The target is a Bacteroidales protein annotated as "toxin-antitoxin system, antitoxin component domain protein", possibly just one domain of it.

Target sequence: MLTSEERKALVAYRIEKAKAVLVEARDNARLGHWSLVGNRLYYAVYHMAQALLLDKGLSAKTHAGLFIL

Starting binder: EEEEEEEEEEAEEELKILKLILKSFKELKKEAKEIFSAHDKDPTASDAERKRVGEAEKTIEKMFKILLKIAKELMKELEEEEEEEEEEEEEE

Folding the sequences together gives this model.
């Protein structure tokens, strides 16, 4: 079970990971490795999607807390 | 008393995190567009390579549209929820 603070840290981690993977995509573009560019960009978007899903889980937990009361 | 203030602070921080995610999405989209534009200008690309990159570009564009729409809907819900709570607390 994840706390709010743990979810915020994972969101930040996913954003930083997405940025790192984007740098890899740009490097592969400079090398002309275009199939790898697509793969790296997909993975960067995947990490951003994970960040959004983690943040949505935080929002849903807040709503659930209100309903329980 | 402090619990009510903490909930309001959590909602504000969640909105801030959503704004950061949206900004990061927009930056990522811009960078991807620049990379794909550089590929379009490469005269040495084979037809098969152009097709693969074009398919990847379409997939990535679709993912961006879906994720951006979800993030905007979440921000709108949080803003509407805050307005409704304030109005309902003061209405009879």
């Amino acid at each position: 079970m994840l706390t709010s603070e743990e979810r915020k840290a994972l969101v930040a981690y996913r954003i930083e990971k997405a940025k790192a993977v984007l740098v890899e995509a740009r490097d592969n573009a400079r090398l002309g490795h275009w199939s790898l560019v697509g793969n790296r960009l997909y993975y960067a978007v995947y990490h951003m999607a994970q960040a959004l899903l983690l943040d949505k889980g935080l929002s849903a937990k807040t709503h659930a807390g209100l309903f329980i009361l | 008393e402090e619990e009510e203030e903490e909930e309001e602070e959590e909602a504000e921080e969640e909105l801030k995190i959503l704004k950061l995610i949206l900004k990061s999405f927009k930056e990522l989209k811009k960078e991807a567009k620049e990379i794909f534009s550089a590929h379009d200008k490469d005269p040495t690309a084979s037809d098969a390579e152009r097709k693969r990159v074009g398919e990847a570009e379409k997939t990535i564009e679709k993912m961006f549209k879906i994720l951006l729409k979800i993030a905007k809907e979440l921000m709108k819900e949080l803003e509407e929820e805050e307005e409704e709570e304030e109005e309902e607390e003061e209405e009879e």

All structures and binding effects here are computed, and none has been measured.

The A11L/S24T variant is built from the starting design and is predicted to be the stronger binder. The binder's Ser24 lies against the target's Met48, and threonine, with its extra methyl group, also reaches the target's Ile15. Nearby, the binder's Leu28 trades the target's Ala44 and Val45 for Met48. Binder position 11 makes no lasting contact either way, so better nonpolar packing at 24 is the likelier explanation, though it isn't tested alone. This variant becomes the current lead.

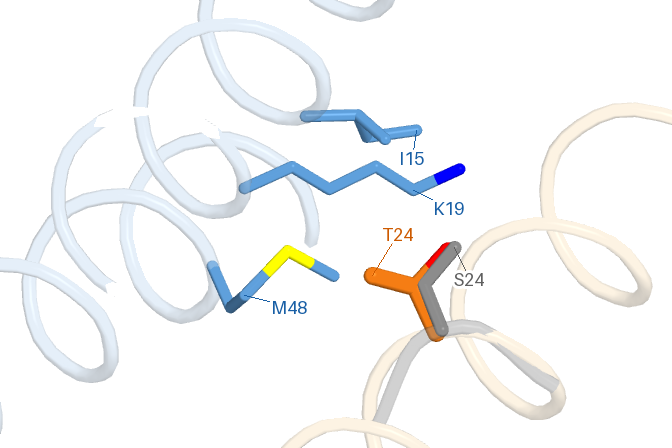
S24T beside the target's Ile15, Lys19 and Met48, with the old side chain gray, the new one orange and target residues blue. Dashes in these pictures mark polar contacts in a single prediction; the description keeps to bonds found in a majority of the models.

The H39A/M63E variant's predicted affinity is maintained. The binder's Ala39 touches the target's Trp34, as histidine does. At binder position 63, methionine covers the target's Tyr42 and Val45, while glutamate keeps only Val45. Binder residues Asp42 and Ala45 pick up the target's Trp34, so gains and losses may cancel. Neither replacement is kept.

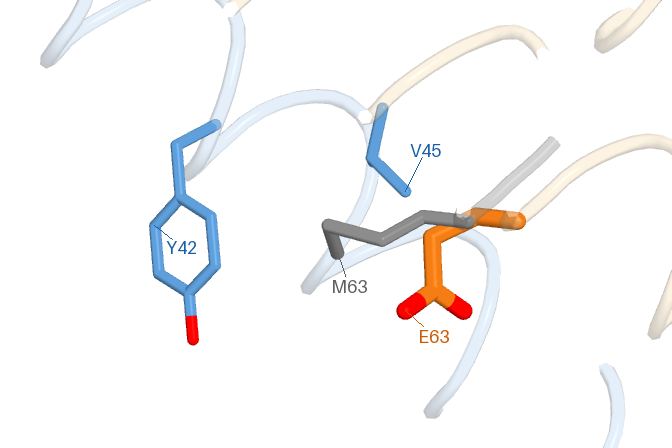
M63E with the target's Tyr42 and Val45.

With E88K, the modelled interaction is unaffected. Position 88 is near the end of the binder's second helix and has no steady contact with either charge, which probably explains the indifference. The current lead stays.

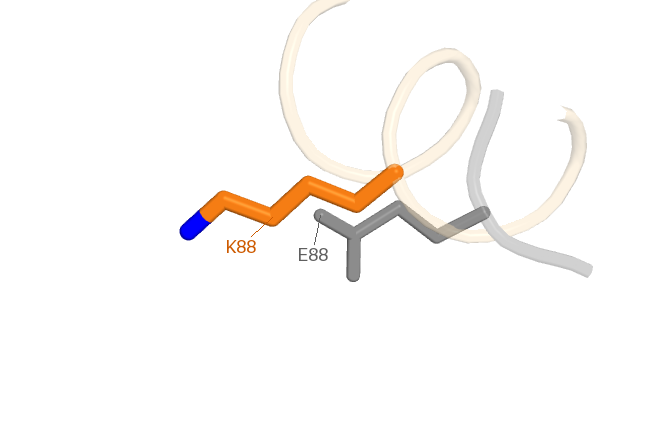
E88K, with the old binder laid onto the new pose and no target residue close enough to draw.

L11I/I60A/L78S is predicted to weaken binding. The complex has no reliable pose, so only the old contacts offer clues. The binder's Ile60 rests on the target's Leu41, and alanine would remove most of that hydrophobic surface. Its Leu78 only grazes the target's Ser59, and its Leu11 has no steady partner. Position 60 is a reasonable suspect, but isoleucine and serine also favor helices less than leucine does. All three are dropped.

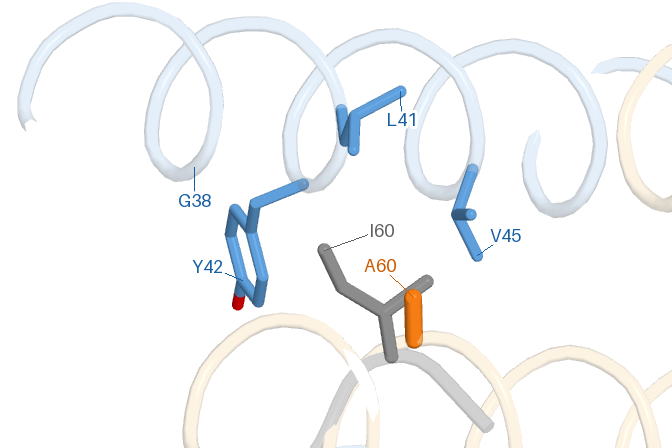
I60A with the target's Gly38, Leu41, Tyr42 and Val45.

Relative to the current lead, I35V/E81R reduces predicted binding. Again, the binder cannot be placed with confidence. Its Ile35 sits among the target's Ala25, Arg26 and Leu41, a space that the shorter valine may underfill. Its Glu81 merely brushes the target's His63, though a charge reversal there could contribute. The pair is discarded.

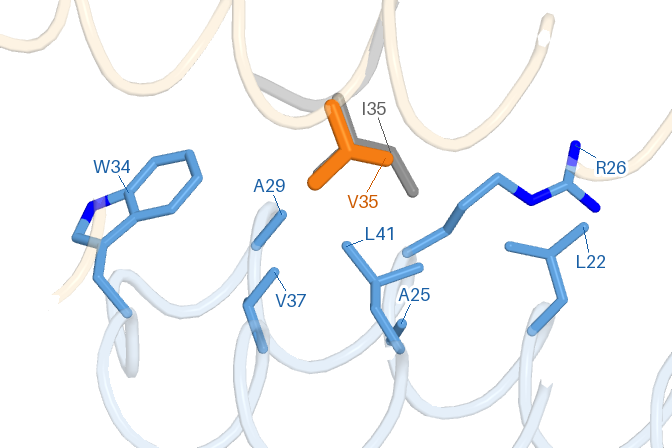
I35V among the target's Leu22, Ala25, Arg26, Ala29, Trp34, Val37 and Leu41.

Built from the current lead, L18M/F64S is predicted to be neither stronger nor weaker. The binder's flexible Met18 settles onto the target's Leu52 and Asp55, which leucine hardly reaches. Meanwhile, serine at binder position 64 gives up most of phenylalanine's contact with the target's Val45. One may offset the other, and neither is carried forward.

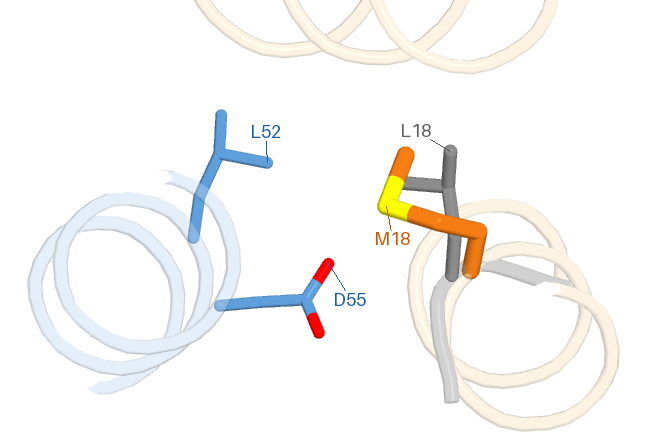
L18M with the target's Leu52 and Asp55.

The computed affinity of M63F/A71V/E81D holds steady. The binder's Phe63 covers the target's Tyr42 and Val45 just as methionine does, and its Val71 meets the target's Leu52 just as alanine does. Asp81 loses the binder's faint contact with the target's His63. The bulkier hydrophobic side chains find no new partners, and the current lead is unchanged.

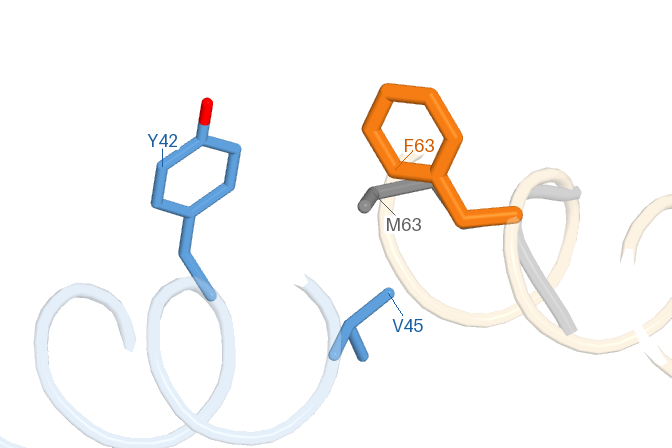
M63F with the target's Tyr42 and Val45.

The predicted interaction suffers with L28F/E77S. The binder's Leu28 lies between the target's Leu22 and Met48, whereas phenylalanine keeps Leu22 and swaps Met48 for Ala44. A hydrogen bond from the binder's Asp42 to the target's Trp34 also disappears. Binder position 77 has no steady contact before or after, so a rigid ring fitting poorly at 28 is the more plausible cause. Both are dropped.

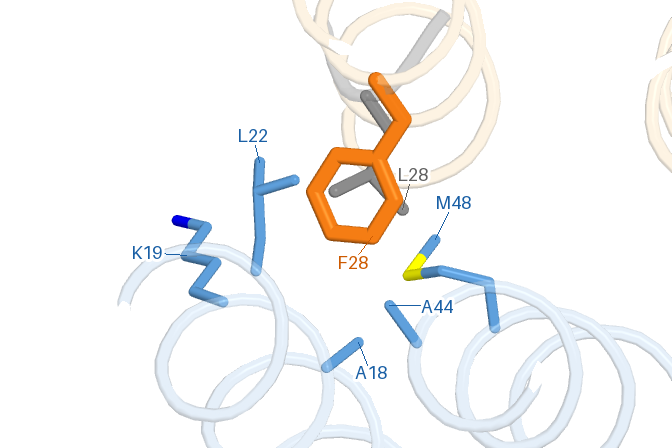
L28F with the target's Ala18, Lys19, Leu22, Ala44 and Met48.

A32S/H39R/E81F is expected to strengthen binding. The contacts don't clearly say why. The binder's Ser32 touches the target's Leu41 as alanine does, its Arg39 takes over from histidine against the target's Trp34, and its Phe81 has no steady partner in this model. Among other small shifts, the binder's Asp42 gains packing against that tryptophan and its Glu49 loses it. All three replacements enter the current lead.

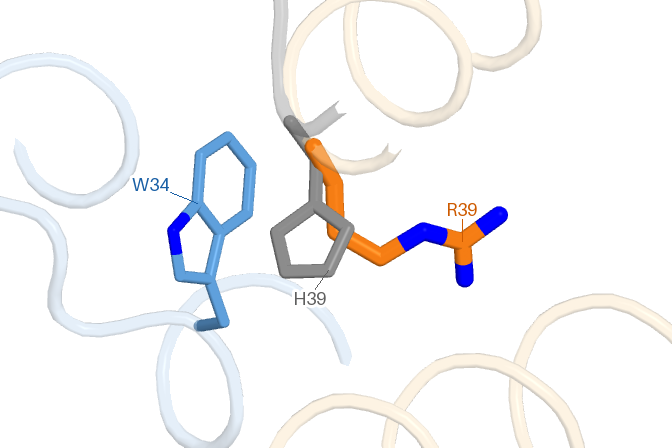
H39R with the target's Trp34.

R39A improves predicted binding relative to that new lead. Alanine still touches the target's Trp34, and the binder's Glu49 returns to the ring. Perhaps the long arginine crowds this spot, and a small, helix-friendly residue lets its neighbors close in. The earlier neutral result with Ala39 came alongside M63E and in a different background, whereas here the replacement is isolated. It is kept.

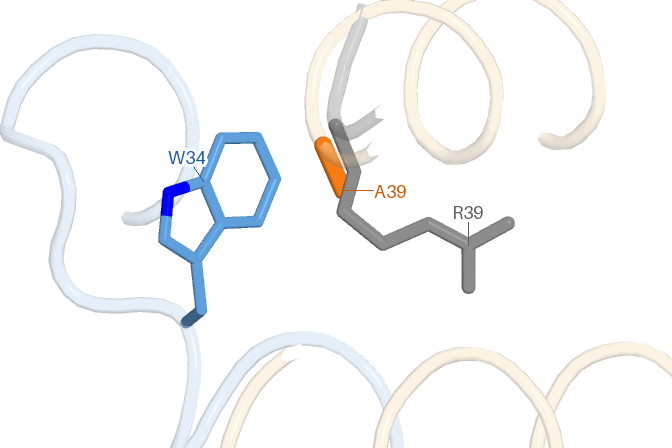
R39A with the target's Trp34.

The E49S/F64R variant, made from the current lead, is predicted to be a much weaker binder. The binder's Ser49 still touches the target's Trp34, but its Arg64 loses phenylalanine's contact with the target's Val45. The whole pose shifts, pulling the binder's Leu28 off the target's Ala44 and Val45, and its Ser32 off the target's Leu41. Since serine at 64 was tolerated in another pairing, a long, charged side chain facing a nonpolar surface may matter more than the missing ring. Shortening Glu49 could share the blame, and neither replacement survives.

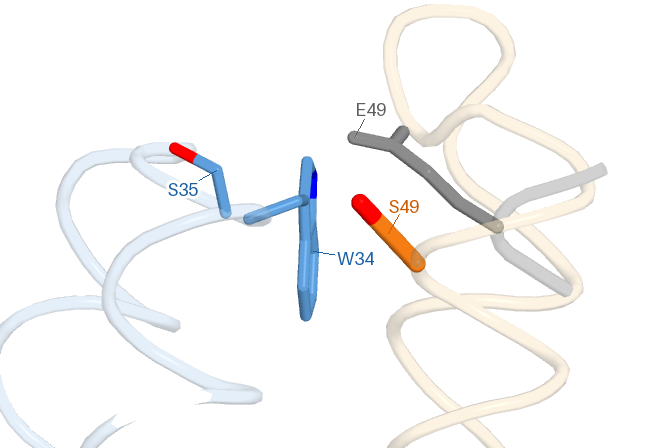
E49S with the target's Trp34 and Ser35, the old binder laid onto the new pose.

Predicted affinity falls sharply for E13T/E31F/L78M. Two salt bridges vanish, one from the binder's Glu13 to the target's Lys8 and one from its Glu31 to the target's Arg26. Threonine still touches Lys8, and phenylalanine lies against the target's Leu22, Ala25 and Arg26, but neither can balance a positive charge. The binder's Met78 loses only marginal contacts. The missing charge pairs are the likely cause, although their separate contributions are unknown. The current lead stays.

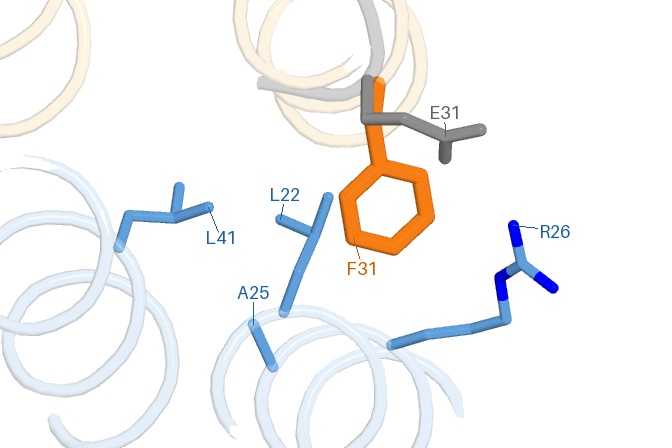
E31F with the target's Leu22, Ala25, Arg26 and Leu41.

The modelled interaction benefits from I35L. Leucine keeps the binder's contacts with the target's Ala25, Arg26 and Leu41 and adds Val37. The binder's Ala38 also reaches the target's Trp34, and its Arg52 hydrogen bonds to the target's Ser35. Leucine is the same size as isoleucine but branches farther from the backbone, so it probably reaches deeper into this pocket. That also fits the poorer showing of the variant with valine here. Leu35 joins the current lead.

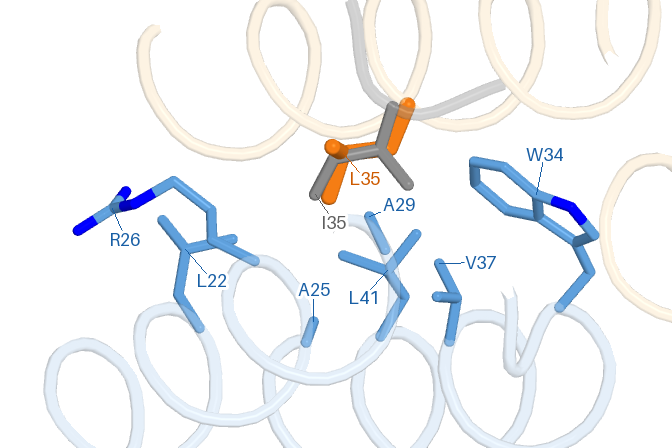
I35L among the target's Leu22, Ala25, Arg26, Ala29, Trp34, Val37 and Leu41.

A56Q/F64L strengthens binding in the prediction. The binder's Gln56 keeps alanine's contact with the target's Gly38 and adds a hydrogen bond to the backbone of the target's Ser35, while the bond from the binder's Arg52 to that serine is lost. The binder's Leu64 preserves the nonpolar contact with the target's Val45, and its Phe36 now meets the target's Gly38. The backbone hydrogen bond is an appealing explanation, but the replacements aren't separated. Both are carried forward.

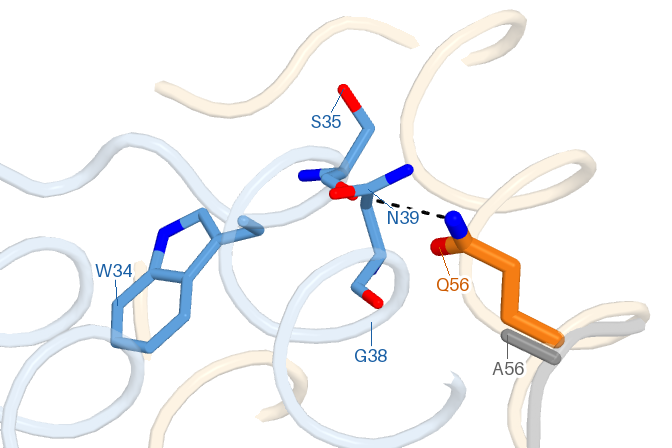
A56Q with the target's Trp34, Ser35, Gly38 and Asn39.

Against the current lead, F25L/A38M does essentially nothing to predicted binding. The binder's Phe25 spans the target's Met48 and Leu52, and leucine keeps only Met48. The binder's Leu67 picks up the target's Leu52, which may compensate. At binder position 38, methionine finds only the target's Trp34, which alanine already touches. Neither is kept.

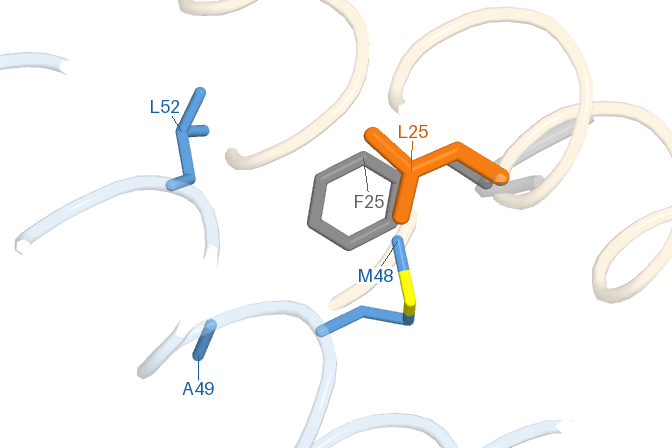
F25L with the target's Met48, Ala49 and Leu52.

E12Q, built from the current lead, is computed to bind neither better nor worse. Unlike its salt-bridging neighbor Glu13, the binder's Glu12 has no steady partner on the target, and glutamine finds none either. The replacement is set aside.

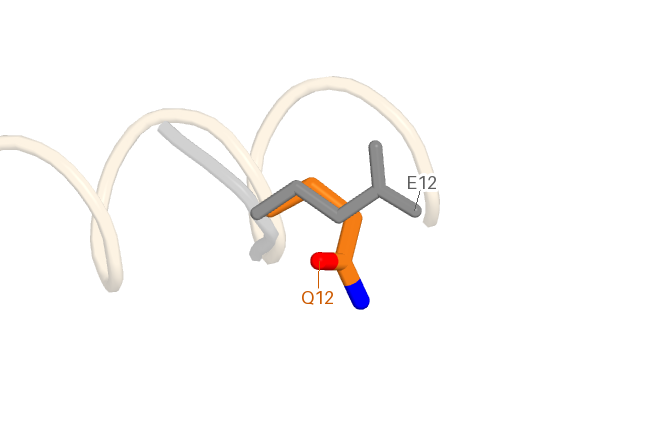
E12Q, with no target residue near enough to draw.

The I60V variant's predicted affinity is maintained. Valine at binder position 60 reaches the same target residues as isoleucine, Leu41 and Tyr42. The site evidently tolerates losing one carbon, even if the deeper cut to alanine may have been too much. The current lead keeps Ile60.

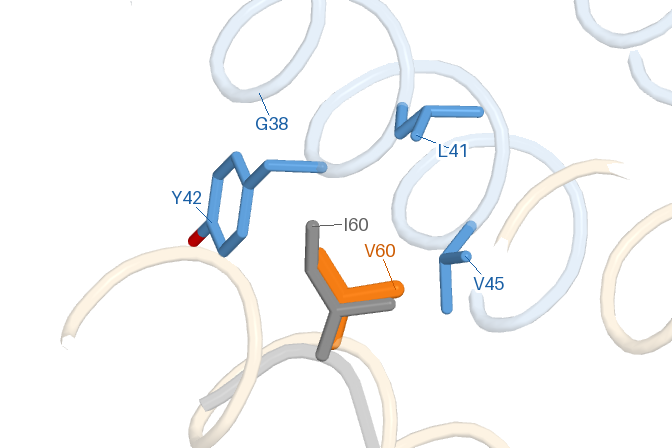
I60V with the target's Gly38, Leu41, Tyr42 and Val45.

With E27I/F36G, the computed interaction suffers. The binder's Phe36 covers the target's Gly38 and Leu41, and glycine leaves no steady contact there. The binder's Ile27 only skims the target's Leu22, which glutamate rests against. Hydrogen bonds from the binder's Glu49 and Gln56 to the target backbone at Trp34 and Ser35 are lost too. Removing the ring and putting a flexible glycine into the helix plausibly loosens this region, though E27I may contribute. Both are dropped.

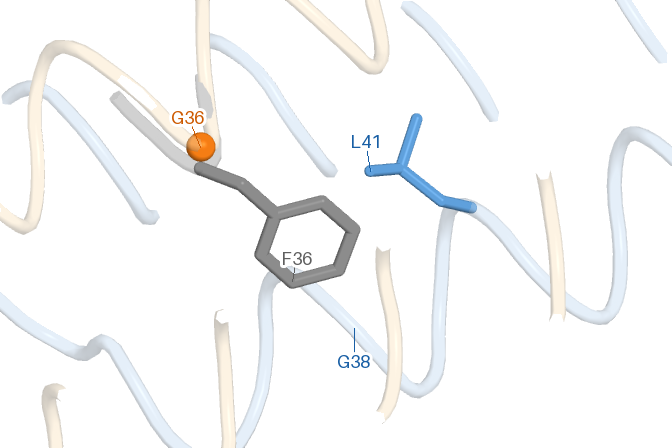
F36G with the target's Gly38 and Leu41.

The best design overall is the lead reached with A56Q/F64L. It carries A11L, S24T, A32S, I35L, H39A, A56Q, F64L and E81F, has a confidently modelled interface, and is predicted to bind far better than the starting design.

Final binder: EEEEEEEEEELEEELKILKLILKTFKELKKESKELFSAADKDPTASDAERKRVGEQEKTIEKMLKILLKIAKELMKELEEFEEEEEEEEEEE

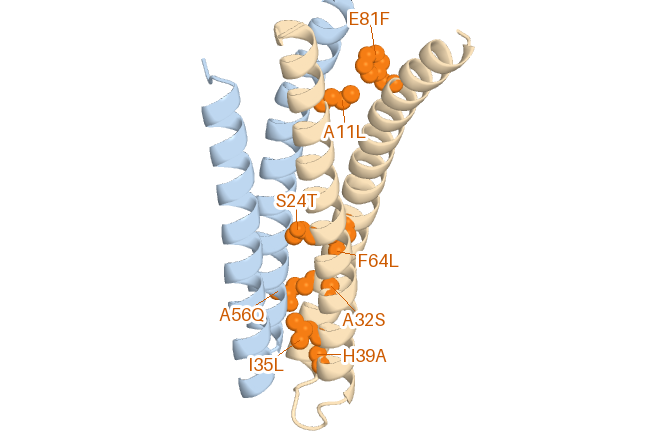
The whole final complex, with the target pale blue, the binder pale orange and side chains that differ from the start as orange spheres.

For this target, the predictions favor two helices that lay well-fitted hydrophobic side chains over its Leu22, Leu41, Val45, Met48 and Leu52. On the binder's first helix, that means leucine at 28 and 35, phenylalanine at 36 and probably threonine at 24, supported by Ile21 and Phe25. On the second, it means isoleucine or valine at 60 and a nonpolar residue such as leucine at 64, while 63 is more forgiving.

Around the target's Trp34, the models prefer alanine to arginine at binder position 39, with Asp42 hydrogen bonding to the tryptophan and Glu49 and Gln56 to the nearby target backbone. They also favor acidic residues at binder positions 13 and 31, opposite the target's Lys8 and Arg26. The clearest single-replacement gains in predicted binding are I35L and R39A, while charge changes at noncontacting binder positions 12 and 88 make no real difference.

The predictions argue against giving up the two salt bridges, putting a ring at binder position 28, shrinking 35, cutting 36 or 60 down to the smallest residues, and combining arginine at 64 with a shortened 49. Each of those warnings comes from a variant with several replacements, so the blame on any one position remains an inference.